A protein surface that mixes greasy patches with charged side chains poses a chemical problem: a binder must cover the patches without burying a charge that has no partner. The target here, the acyl-coenzyme A thioesterase THEM4 from Actinomycetota, presents such a surface to a nanobody of 121 residues. All structures and binding effects described here are computed, not measured.

Target sequence: MKVAADGTIPEHHPNCLGCGSQNPAGMGLRLRVDGDLLRGTITFDRRHEGAPGIVHGGAVATVLDDSLGSLLIVLGTPAVTANLNVSFRAPALLERPMQIEAWAVGRDGRKLHLHGRLLDNETVIAEAQALFLIVDVTHFESGGHALLPGWEDWSPASDPSPDA

Starting nanobody: QVQLVESGGGVVQPGRSLRLSCAASGFFFDFGLIGWYRQAPGKQRELVASMEALSGSTNYADSVKGRFTISRDNSKNTMYLQMNSLKPEDTAVYYCAKKDRTYPGSIKDYWGQGTQVTVSS

The predicted pose of the binder on its target:
């Protein structure tokens, strides 16, 4: 899996709940590299409703987890979520274009510490702190399926061009 | 716990080259804002070259553009500054640094101890 030349991050799986374009329950998360973090937009609809007019907290957590997982594509480091801590600061409303941000805060051996947040304009809706554990890519065969196309060989971002 | 150690400094004649290295322990150069800064006697510390580690995008001070190149080797956890066509005005203590986002709008800085580069005829 590779970051596109324009900084966009591919869906990691067509049927992914967060980013998959072919999942009928999918949330349509799309992210790009923007400086030292990932940025994207998300608009929830009634498929993601919890209380009337309000996004289900699990849907918010799903988008946050998927956004943190998208950092793995950029880092070139296959890993799995070991812990996800979400603080809900304000209600997430349906049908509002919201902003998501994700960034890395630390790496210690196999441990990746990744953070993210969901914003409605200037209002912080939710924040996440997560621990990811780096794994061999063959871990993703544990579900009884072959690796997805492009998952066989992860690579980190390239060094900068000499003419920048 | 976290250390940055520079090496490769020295005394050279104008027009020559040096390569600085920055070895890290306790963190990696695959995220954050990484780079090289310098401080000449009596002057403020200034940016020389930086890289946004996620994108690989670089930024150079005008005074070094075209002469200096920042790079990294993540397999060795090392960042480099290739300095070509050195001039006396490049004389300074050179520091490697990593600036990590703890939260949007909040940055934690990590600095090496510095390595002296002296360009004199």
């Amino acid at each position: 899996m590779k970051v596109a030349a324009d900084g966009t991050i591919p869906e990691h799986h067509p049927n992914c709940l967060g980013c998959g374009s072919q999942n009928p329950a999918g949330m349509g998360l799309r992210l790009r590299v923007d400086g030292d973090l990932l940025r994207g937009t998300i608009t929830f609809d009634r498929r993601h409703e919890g209380a009337p007019g309000i996004v289900h907290g699990g849907a918010v957590a799903t988008v946050l987890d998927d956004s943190l997982g998208s950092l793995l594509i950029v880092l070139g480091t296959p890993a799995v979520t070991a812990n996800l801590n979400v603080s809900f600061r304000a209600p997430a409303l349906l049908e509002r274009p919201m902003q998501i941000e994700a960034w890395a805060v630390g790496r210690d051996g196999r441990k990746l510490h990744l953070h993210g947040r969901l914003l409605d304009n200037e209002t912080v809706i939710a924040e996440a702190q997560a621990l990811f554990l780096i794994v061999d890519v063959t871990h993703f065969e544990s579900g009884g399926h072959a690796l997805l196309p492009g998952w066989e060989d992860w690579s980190p971002a390239s060094d900068p061009s000499p003419d920048a | 716990q976290v250390q940055l150690v520079e090496s490769g400094g020295g005394v050279v004649q104008p027009g020559r080259s040096l390569r600085l290295s920055c070895a890290a322990s306790g963190f990696f150069f695959d995220f954050g804002l990484i780079g090289w800064y310098r401080q000449a006697p009596g002057k403020q510390r200034e940016l020389v070259a930086s890289m946004e580690a996620l994108s690989g995008s670089t930024n150079y001070a005008d005074s070094v553009k075209g002469r200096f190149t920042i790079s990294r080797d993540n397999s060795k956890n090392t960042m480099y500054l290739q300095m070509n066509s050195l001039k006396p005005e490049d004389t300074a203590v050179y520091y490697c640094a990593k600036k990590d986002r703890t939260y949007p709008g909040s940055i934690k800085d990590y600095w090496g101890q510095g390595t002296q580069v002296t360009v004199s005829s």

Numbering runs sequentially along each chain, not by an antibody scheme. All three binding loops, CDR1, CDR2 and CDR3, touch the target in the starting model. Each round makes substitutions in the incumbent, the best nanobody so far, and is judged against it.

## Round 1

What does changing phenylalanine 31 to leucine in CDR1 do to the interaction?

Result: It loosens the predicted interaction. Phe31 rests against target Leu75, Ala104, Val105 and Gly106, whereas the variant cannot be placed reliably. A broad ring may cover this patch better than a smaller, branched side chain.

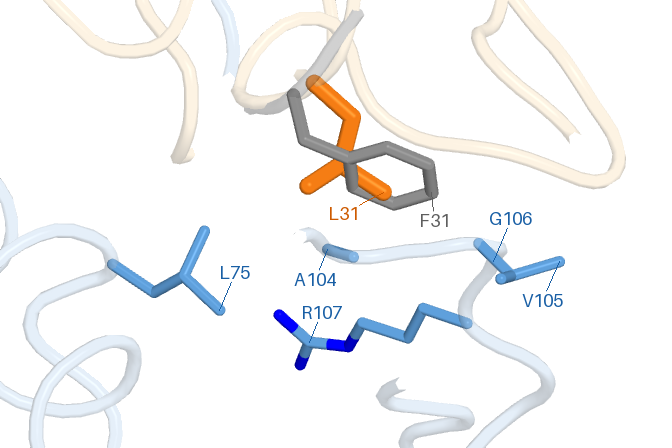
Phenylalanine 31 (gray) to leucine (orange), with target Leu75 and Ala104 to Arg107 in blue. Each close-up shows one of several predicted models, with close polar atoms joined by dashes; the text counts only contacts that most of the models share.

## Round 2

Is affinity lower with methionine 51 to phenylalanine and glutamate 52 to aspartate in CDR2, plus aspartate 100 to glycine and tyrosine 103 to histidine in CDR3?

Result: Yes, predicted affinity is lower. In the incumbent, Met51 and Asp100 make little or no contact, Glu52 meets target Gly35, and Tyr103 engages target Trp103, Arg117 and Glu127. The variant's position is uncertain, and no single substitution can be blamed.

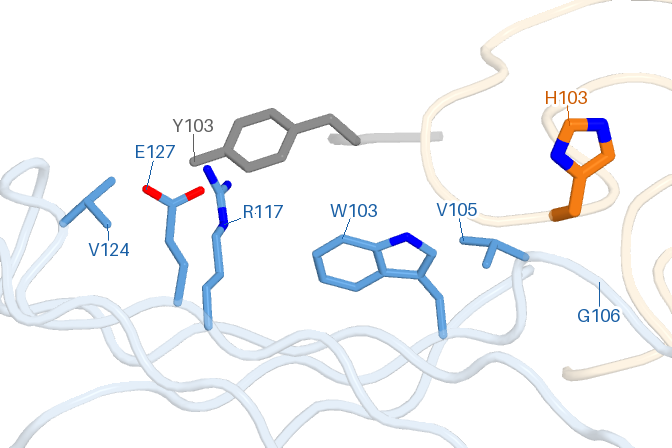
Tyrosine 103 to histidine, overlaid on the earlier pose, near target Trp103, Arg117 and Glu127.

## Round 3

Is binding tighter, looser or the same with phenylalanine 28 to aspartate and phenylalanine 31 to tyrosine in CDR1, plus glutamate 52 to glutamine and threonine 58 to valine in CDR2?

Result: Looser, by prediction. The incumbent's Phe28 lies against target Arg107, and its Phe31 covers a nonpolar patch. Making both more polar may be costly, but no dependable structure emerges and the CDR2 changes could also matter.

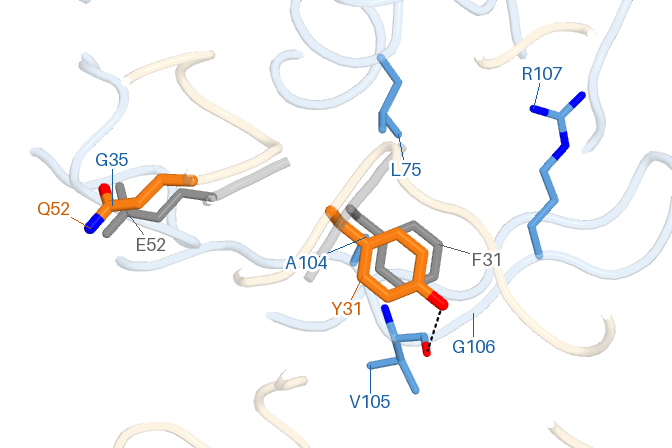
Phenylalanine 31 to tyrosine and glutamate 52 to glutamine, with target Gly35, Leu75 and Ala104 to Arg107.

## Round 4

Does binding rise after changing arginine 101 to lysine in CDR3?

Result: No, predicted binding falls. Arg101 forms a salt bridge with target Asp36 and leans on target Leu37 and Trp103. Lysine keeps the charge but yields no trustworthy placement, suggesting that arginine's reach and flat tip also count.

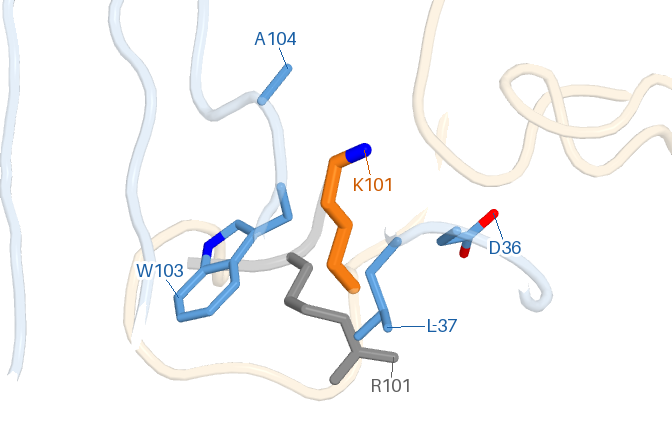
Arginine 101 to lysine, beside target Asp36, Leu37 and Trp103.

## Round 5

Does tyrosine 103 to asparagine favour or disfavour binding?

Result: It disfavours predicted binding. The binder's Tyr103 touches target Trp103 and hydrogen-bonds to target Arg117 and Glu127. Asparagine may offer too little nonpolar surface, although the variant's contacts cannot be established.

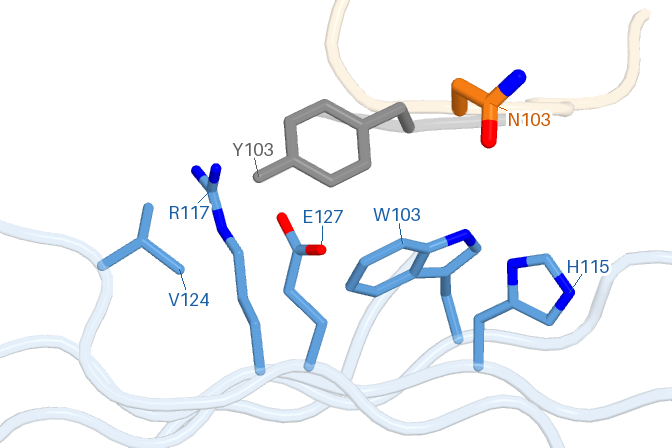
Tyrosine 103 to asparagine, among target Trp103, Arg117 and Glu127.

## Round 6

What does glutamate 52 to tyrosine in CDR2 do to the interaction?

Result: It greatly tightens the predicted interaction, and this variant becomes the incumbent. Glu52 touches only target Gly35, while Tyr52 also covers target Asp36. A neutral ring probably adds packing while removing repulsion between neighbouring acids. Elsewhere, binder Leu54 reaches target Leu75, and binder Thr102 gains a backbone hydrogen bond with target Trp103.

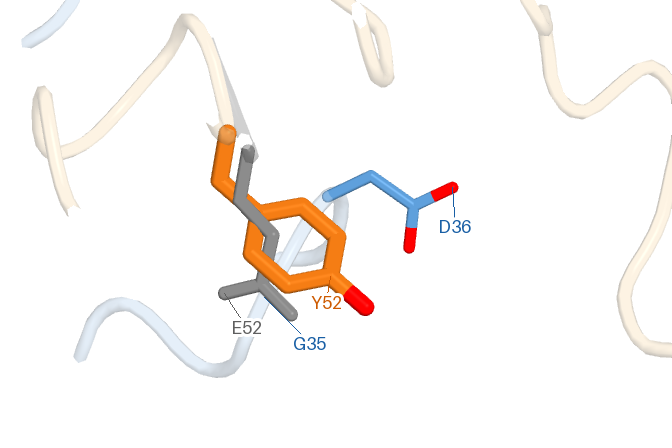
Glutamate 52 to tyrosine, next to target Gly35 and Asp36.

## Round 7

Does serine 55 to aspartate in CDR2 leave less affinity than the incumbent has?

Result: Yes, it is predicted to retain less. Ser55 only grazes target Val33 and Pro160, whereas Asp55 presses against that valine. A charge probably gives up water there without gaining a partner.

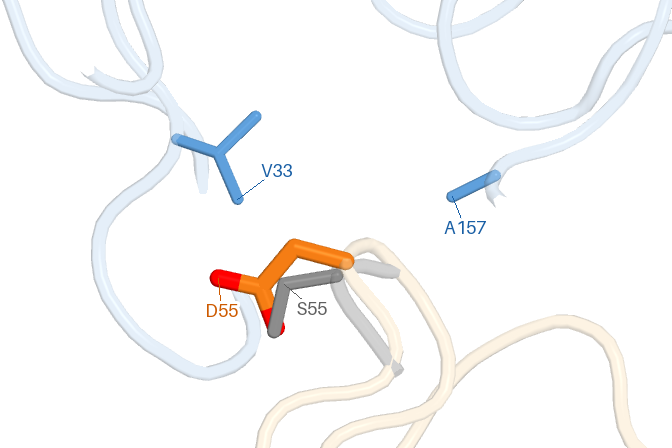
Serine 55 to aspartate, near target Val33 and Ala157.

## Round 8

What is the verdict on aspartate 30 to tryptophan in CDR1: tighter, looser or the same?

Result: Far looser, as computed. Trp30 lies against target Arg107 but lacks Asp30's salt bridge to it and its contact with target Leu75. Binder Phe27 replaces Phe28 against that arginine, and binder Thr102 loses its backbone hydrogen bond. The bulky ring seems to disturb more than a charge pair.

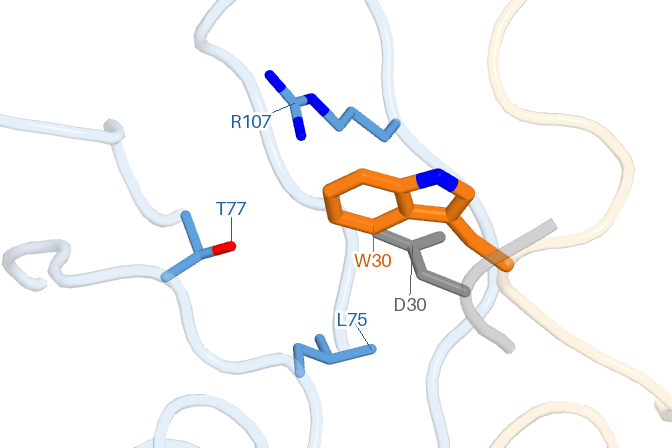
Aspartate 30 to tryptophan, with target Leu75, Thr77 and Arg107.

## Round 9

Does binding rise after changing proline 104 to asparagine in CDR3?

Result: Yes, predicted binding rises, and the substitution is kept. Pro104 sits against target Trp103 and Arg117, while Asn104 merely brushes the arginine. The gain may come from next door, where binder Tyr103 leaves target Glu127 for packing and a backbone hydrogen bond with target His115. Removing proline's constraint plausibly lets the loop resettle.

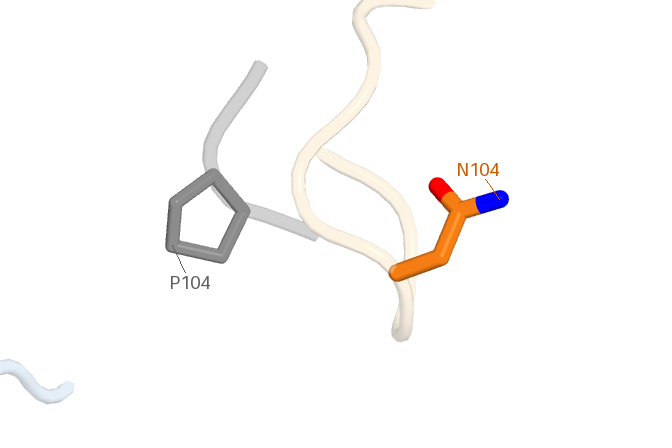
Proline 104 to asparagine, with the old binder laid onto the new pose and no target residue close enough to draw.

## Round 10

Do phenylalanine 28 to asparagine, aspartate 30 to glutamate, leucine 54 to phenylalanine and glycine 105 to glutamate, spanning all three loops, favour binding?

Result: They disfavour it in the model. Binder Glu30 keeps the salt bridge to target Arg107, and binder Glu105 adds one to target Arg117. However, binder Asn28 makes little contact, Phe54 trades target Leu75 for Val33, and binder Tyr103 loses its backbone hydrogen bond. An extra salt bridge evidently guarantees no net gain.

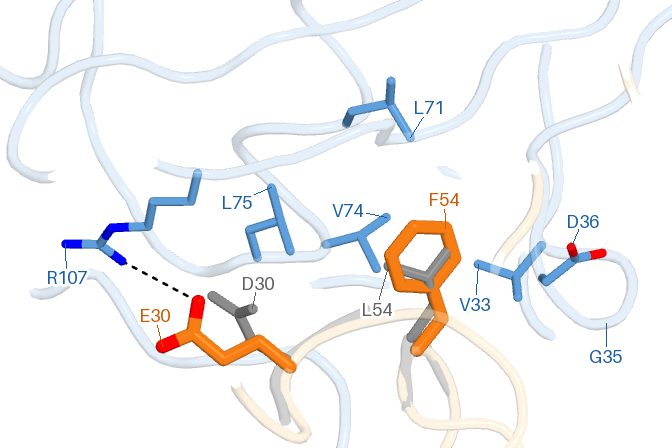
Leucine 54 to phenylalanine and aspartate 30 to glutamate, with target Val33, Asp36, Val74, Leu75 and Arg107.

## Round 11

What happens to the interaction with aspartate 30 to asparagine and phenylalanine 31 to leucine in CDR1, plus tyrosine 103 to lysine and aspartate 109 to proline in CDR3?

Result: The predicted interaction loosens sharply. Neutral Asn30 loses the salt bridge to target Arg107, Leu31 lets go of target Val105 and Gly106, and Lys103 no longer packs against target His115 or Gln129. Position 109 makes no lasting contact either way. The losses may add up, but their shares are unknown.

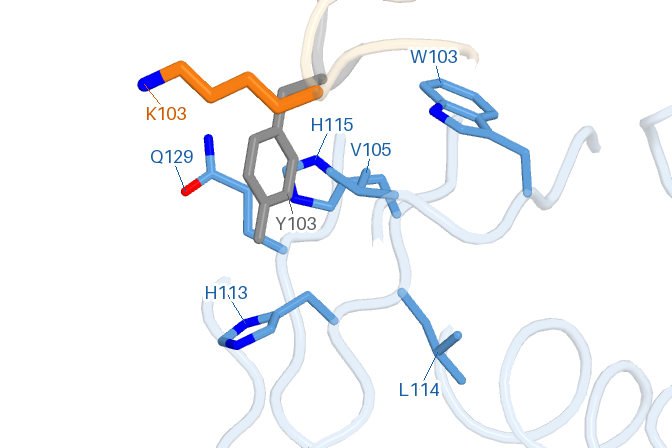
Tyrosine 103 to lysine, near target Val105, His115 and Gln129.

## Round 12

Does phenylalanine 31 to tryptophan leave less affinity than the incumbent has?

Result: No, predicted affinity is about the same, so Phe31 stays. Trp31 covers the same target stretch, Ala104 to Gly106, and adds Arg107. Meanwhile, binder Asp30 loses its salt bridge, and binder Arg101 approaches the like charge of target Arg117. Gains and costs may cancel.

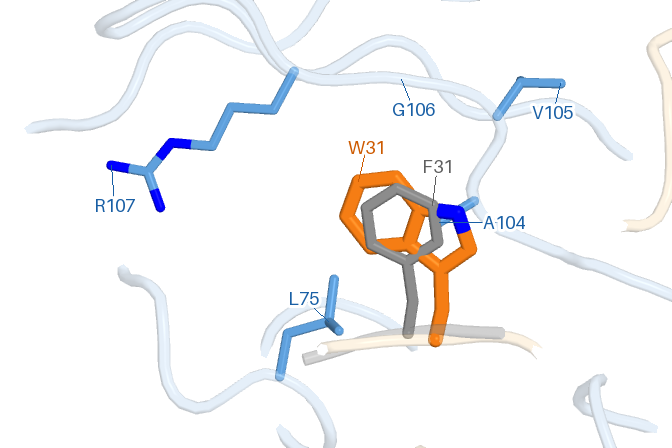
Phenylalanine 31 to tryptophan, beside target Leu75 and Ala104 to Arg107.

## Round 13

Is binding tighter, looser or the same after tyrosine 103 to valine?

Result: About the same, by prediction, and the incumbent stands. Valine gives up packing against target His115 and Gln129 but keeps the contact with target Val105 and the backbone hydrogen bond to His115. In the loop's present arrangement, those may matter more than the ring.

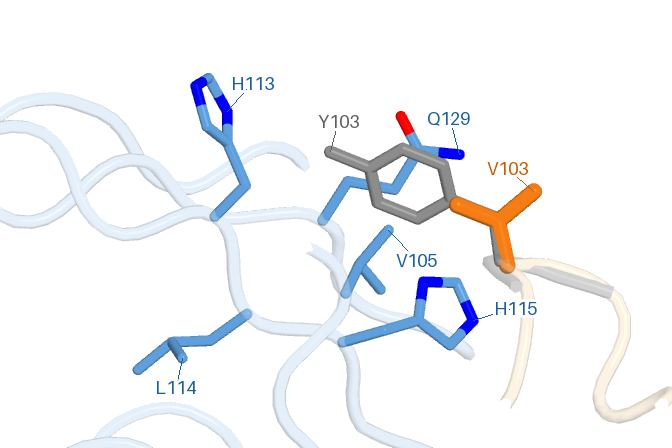
Tyrosine 103 to valine, with target Val105, His115 and Gln129.

## Round 14

Does binding rise after changing glycine 56 to isoleucine in CDR2?

Result: No, modelled binding falls. Gly56 has no stable contact and Ile56 only skims target Asp159, but binder Leu54 loses touch with target Leu37. Glycine may permit a loop shape that a branched residue resists.

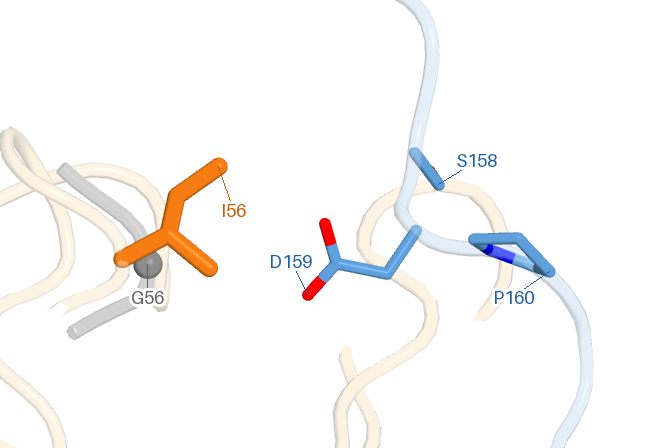
Glycine 56 to isoleucine, near target Ser158, Asp159 and Pro160.

## Round 15

Does phenylalanine 31 to leucine favour or disfavour binding in the present incumbent?

Result: It strongly disfavours predicted binding. Leu31 exchanges target Val105 for Arg107 and the nanobody shifts. Its Arg101 gains packing against target Asp36, but its Asp30 and Leu54 part from target Leu75 and Leu37, respectively. Since tryptophan is tolerated here, an aromatic face seems to help seat the binder.

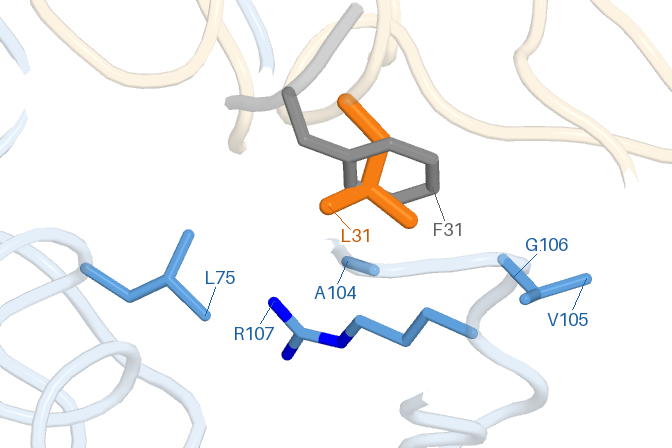
Phenylalanine 31 to leucine, with target Leu75 and Ala104 to Arg107.

## Round 16

What do phenylalanine 28 to asparagine in CDR1, serine 55 to methionine in CDR2, and threonine 102 to glutamine and tyrosine 103 to phenylalanine in CDR3 do to the interaction?

Result: They tighten the predicted interaction, and all four are carried forward. Met55 reaches target Val3, Gly7 and Val33, a nonpolar patch that serine hardly uses. Binder Leu54 adds target Val33, and both it and framework Arg72 hydrogen-bond to target Ser158. Gln102 and Phe103 preserve their predecessors' contacts, while Asn28 largely releases target Arg107. Methionine is a plausible contributor, but no variant isolates it.

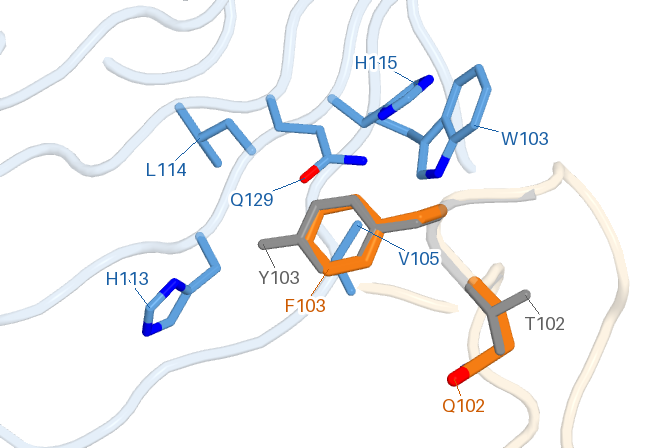
Tyrosine 103 to phenylalanine and threonine 102 to glutamine, with target Trp103, Val105, His115 and Gln129.

## Round 17

Is affinity lower with tyrosine 52 to phenylalanine, leucine 54 to proline and glycine 56 to aspartate in CDR2, plus isoleucine 107 to glutamate in CDR3?

Result: Yes, predicted affinity is far lower, and the variant finds no reliable placement. Proline could disrupt Leu54's broad packing and its backbone hydrogen bond with target Ser158. Binder Glu107 would also bring an acid near target Asp36. These explanations cannot be told apart.

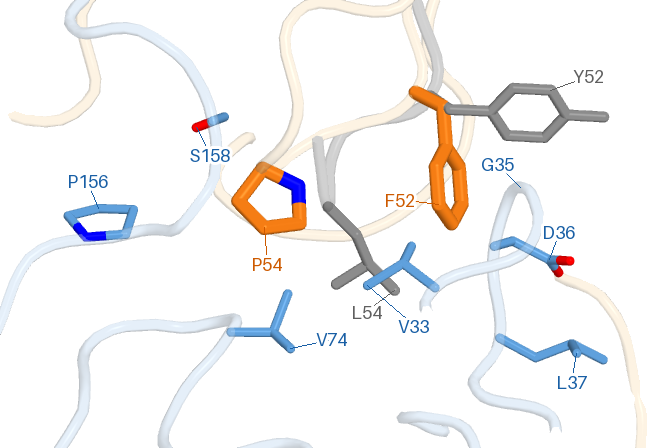
Leucine 54 to proline and tyrosine 52 to phenylalanine, overlaid on the earlier pose, near target Gly35, Asp36, Leu37 and Ser158.

## Round 18

What is the verdict on arginine 101 to tyrosine: tighter, looser or the same?

Result: Much looser, as modelled. Tyr101 touches target Asp36, Leu37 and Trp103 but cannot form arginine's salt bridge. Binder Met55 also loses target Gly7, and binder Arg72 its backbone hydrogen bond with target Ser161. Taken with the lysine variant, this suggests that both charge and shape matter.

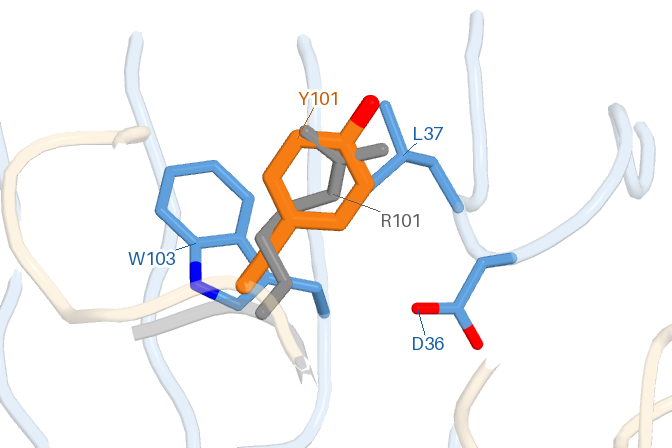
Arginine 101 to tyrosine, beside target Asp36, Leu37 and Trp103.

## What this target wants

The best design comes from round 16 and is predicted to bind far better than the start, with a confidently modelled interface. It carries Asn28, Tyr52, Met55, Gln102, Phe103 and Asn104.

Final nanobody: QVQLVESGGGVVQPGRSLRLSCAASGFNFDFGLIGWYRQAPGKQRELVASMYALMGSTNYADSVKGRFTISRDNSKNTMYLQMNSLKPEDTAVYYCAKKDRQFNGSIKDYWGQGTQVTVSS

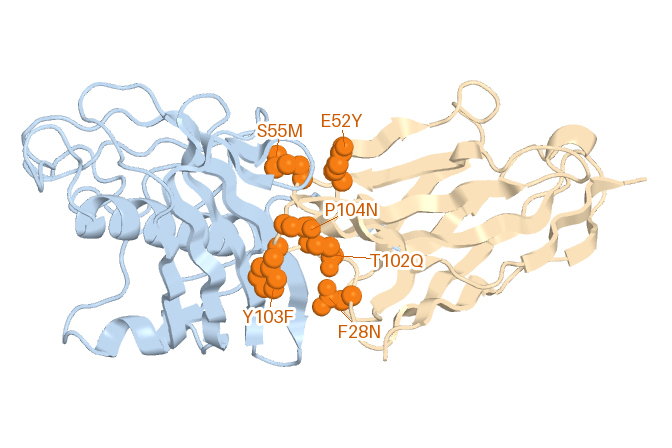
The final complex, with the target pale blue, the binder pale orange and side chains that differ from the start as orange spheres.

The predictions favour an aromatic ring at binder position 31, over target Ala104 to Gly106, and tyrosine at 52, against target Gly35 and Asp36. They favour arginine at 101 to pair with that aspartate. Aspartate at binder position 30 suits target Arg107, though its salt bridge can be lost without a net penalty.

The preferred design also places nonpolar Leu54 and Met55 around target Val33. Asparagine is favoured over proline at binder position 104, and with it tyrosine, phenylalanine or valine can serve at 103, touching target Val105 while keeping the backbone hydrogen bond to target His115.

The predictions argue against acids at binder positions 52 and 55, leucine at 31, bulky side chains at 30 and 56, and replacements for Arg101 that keep only its charge or only its packing.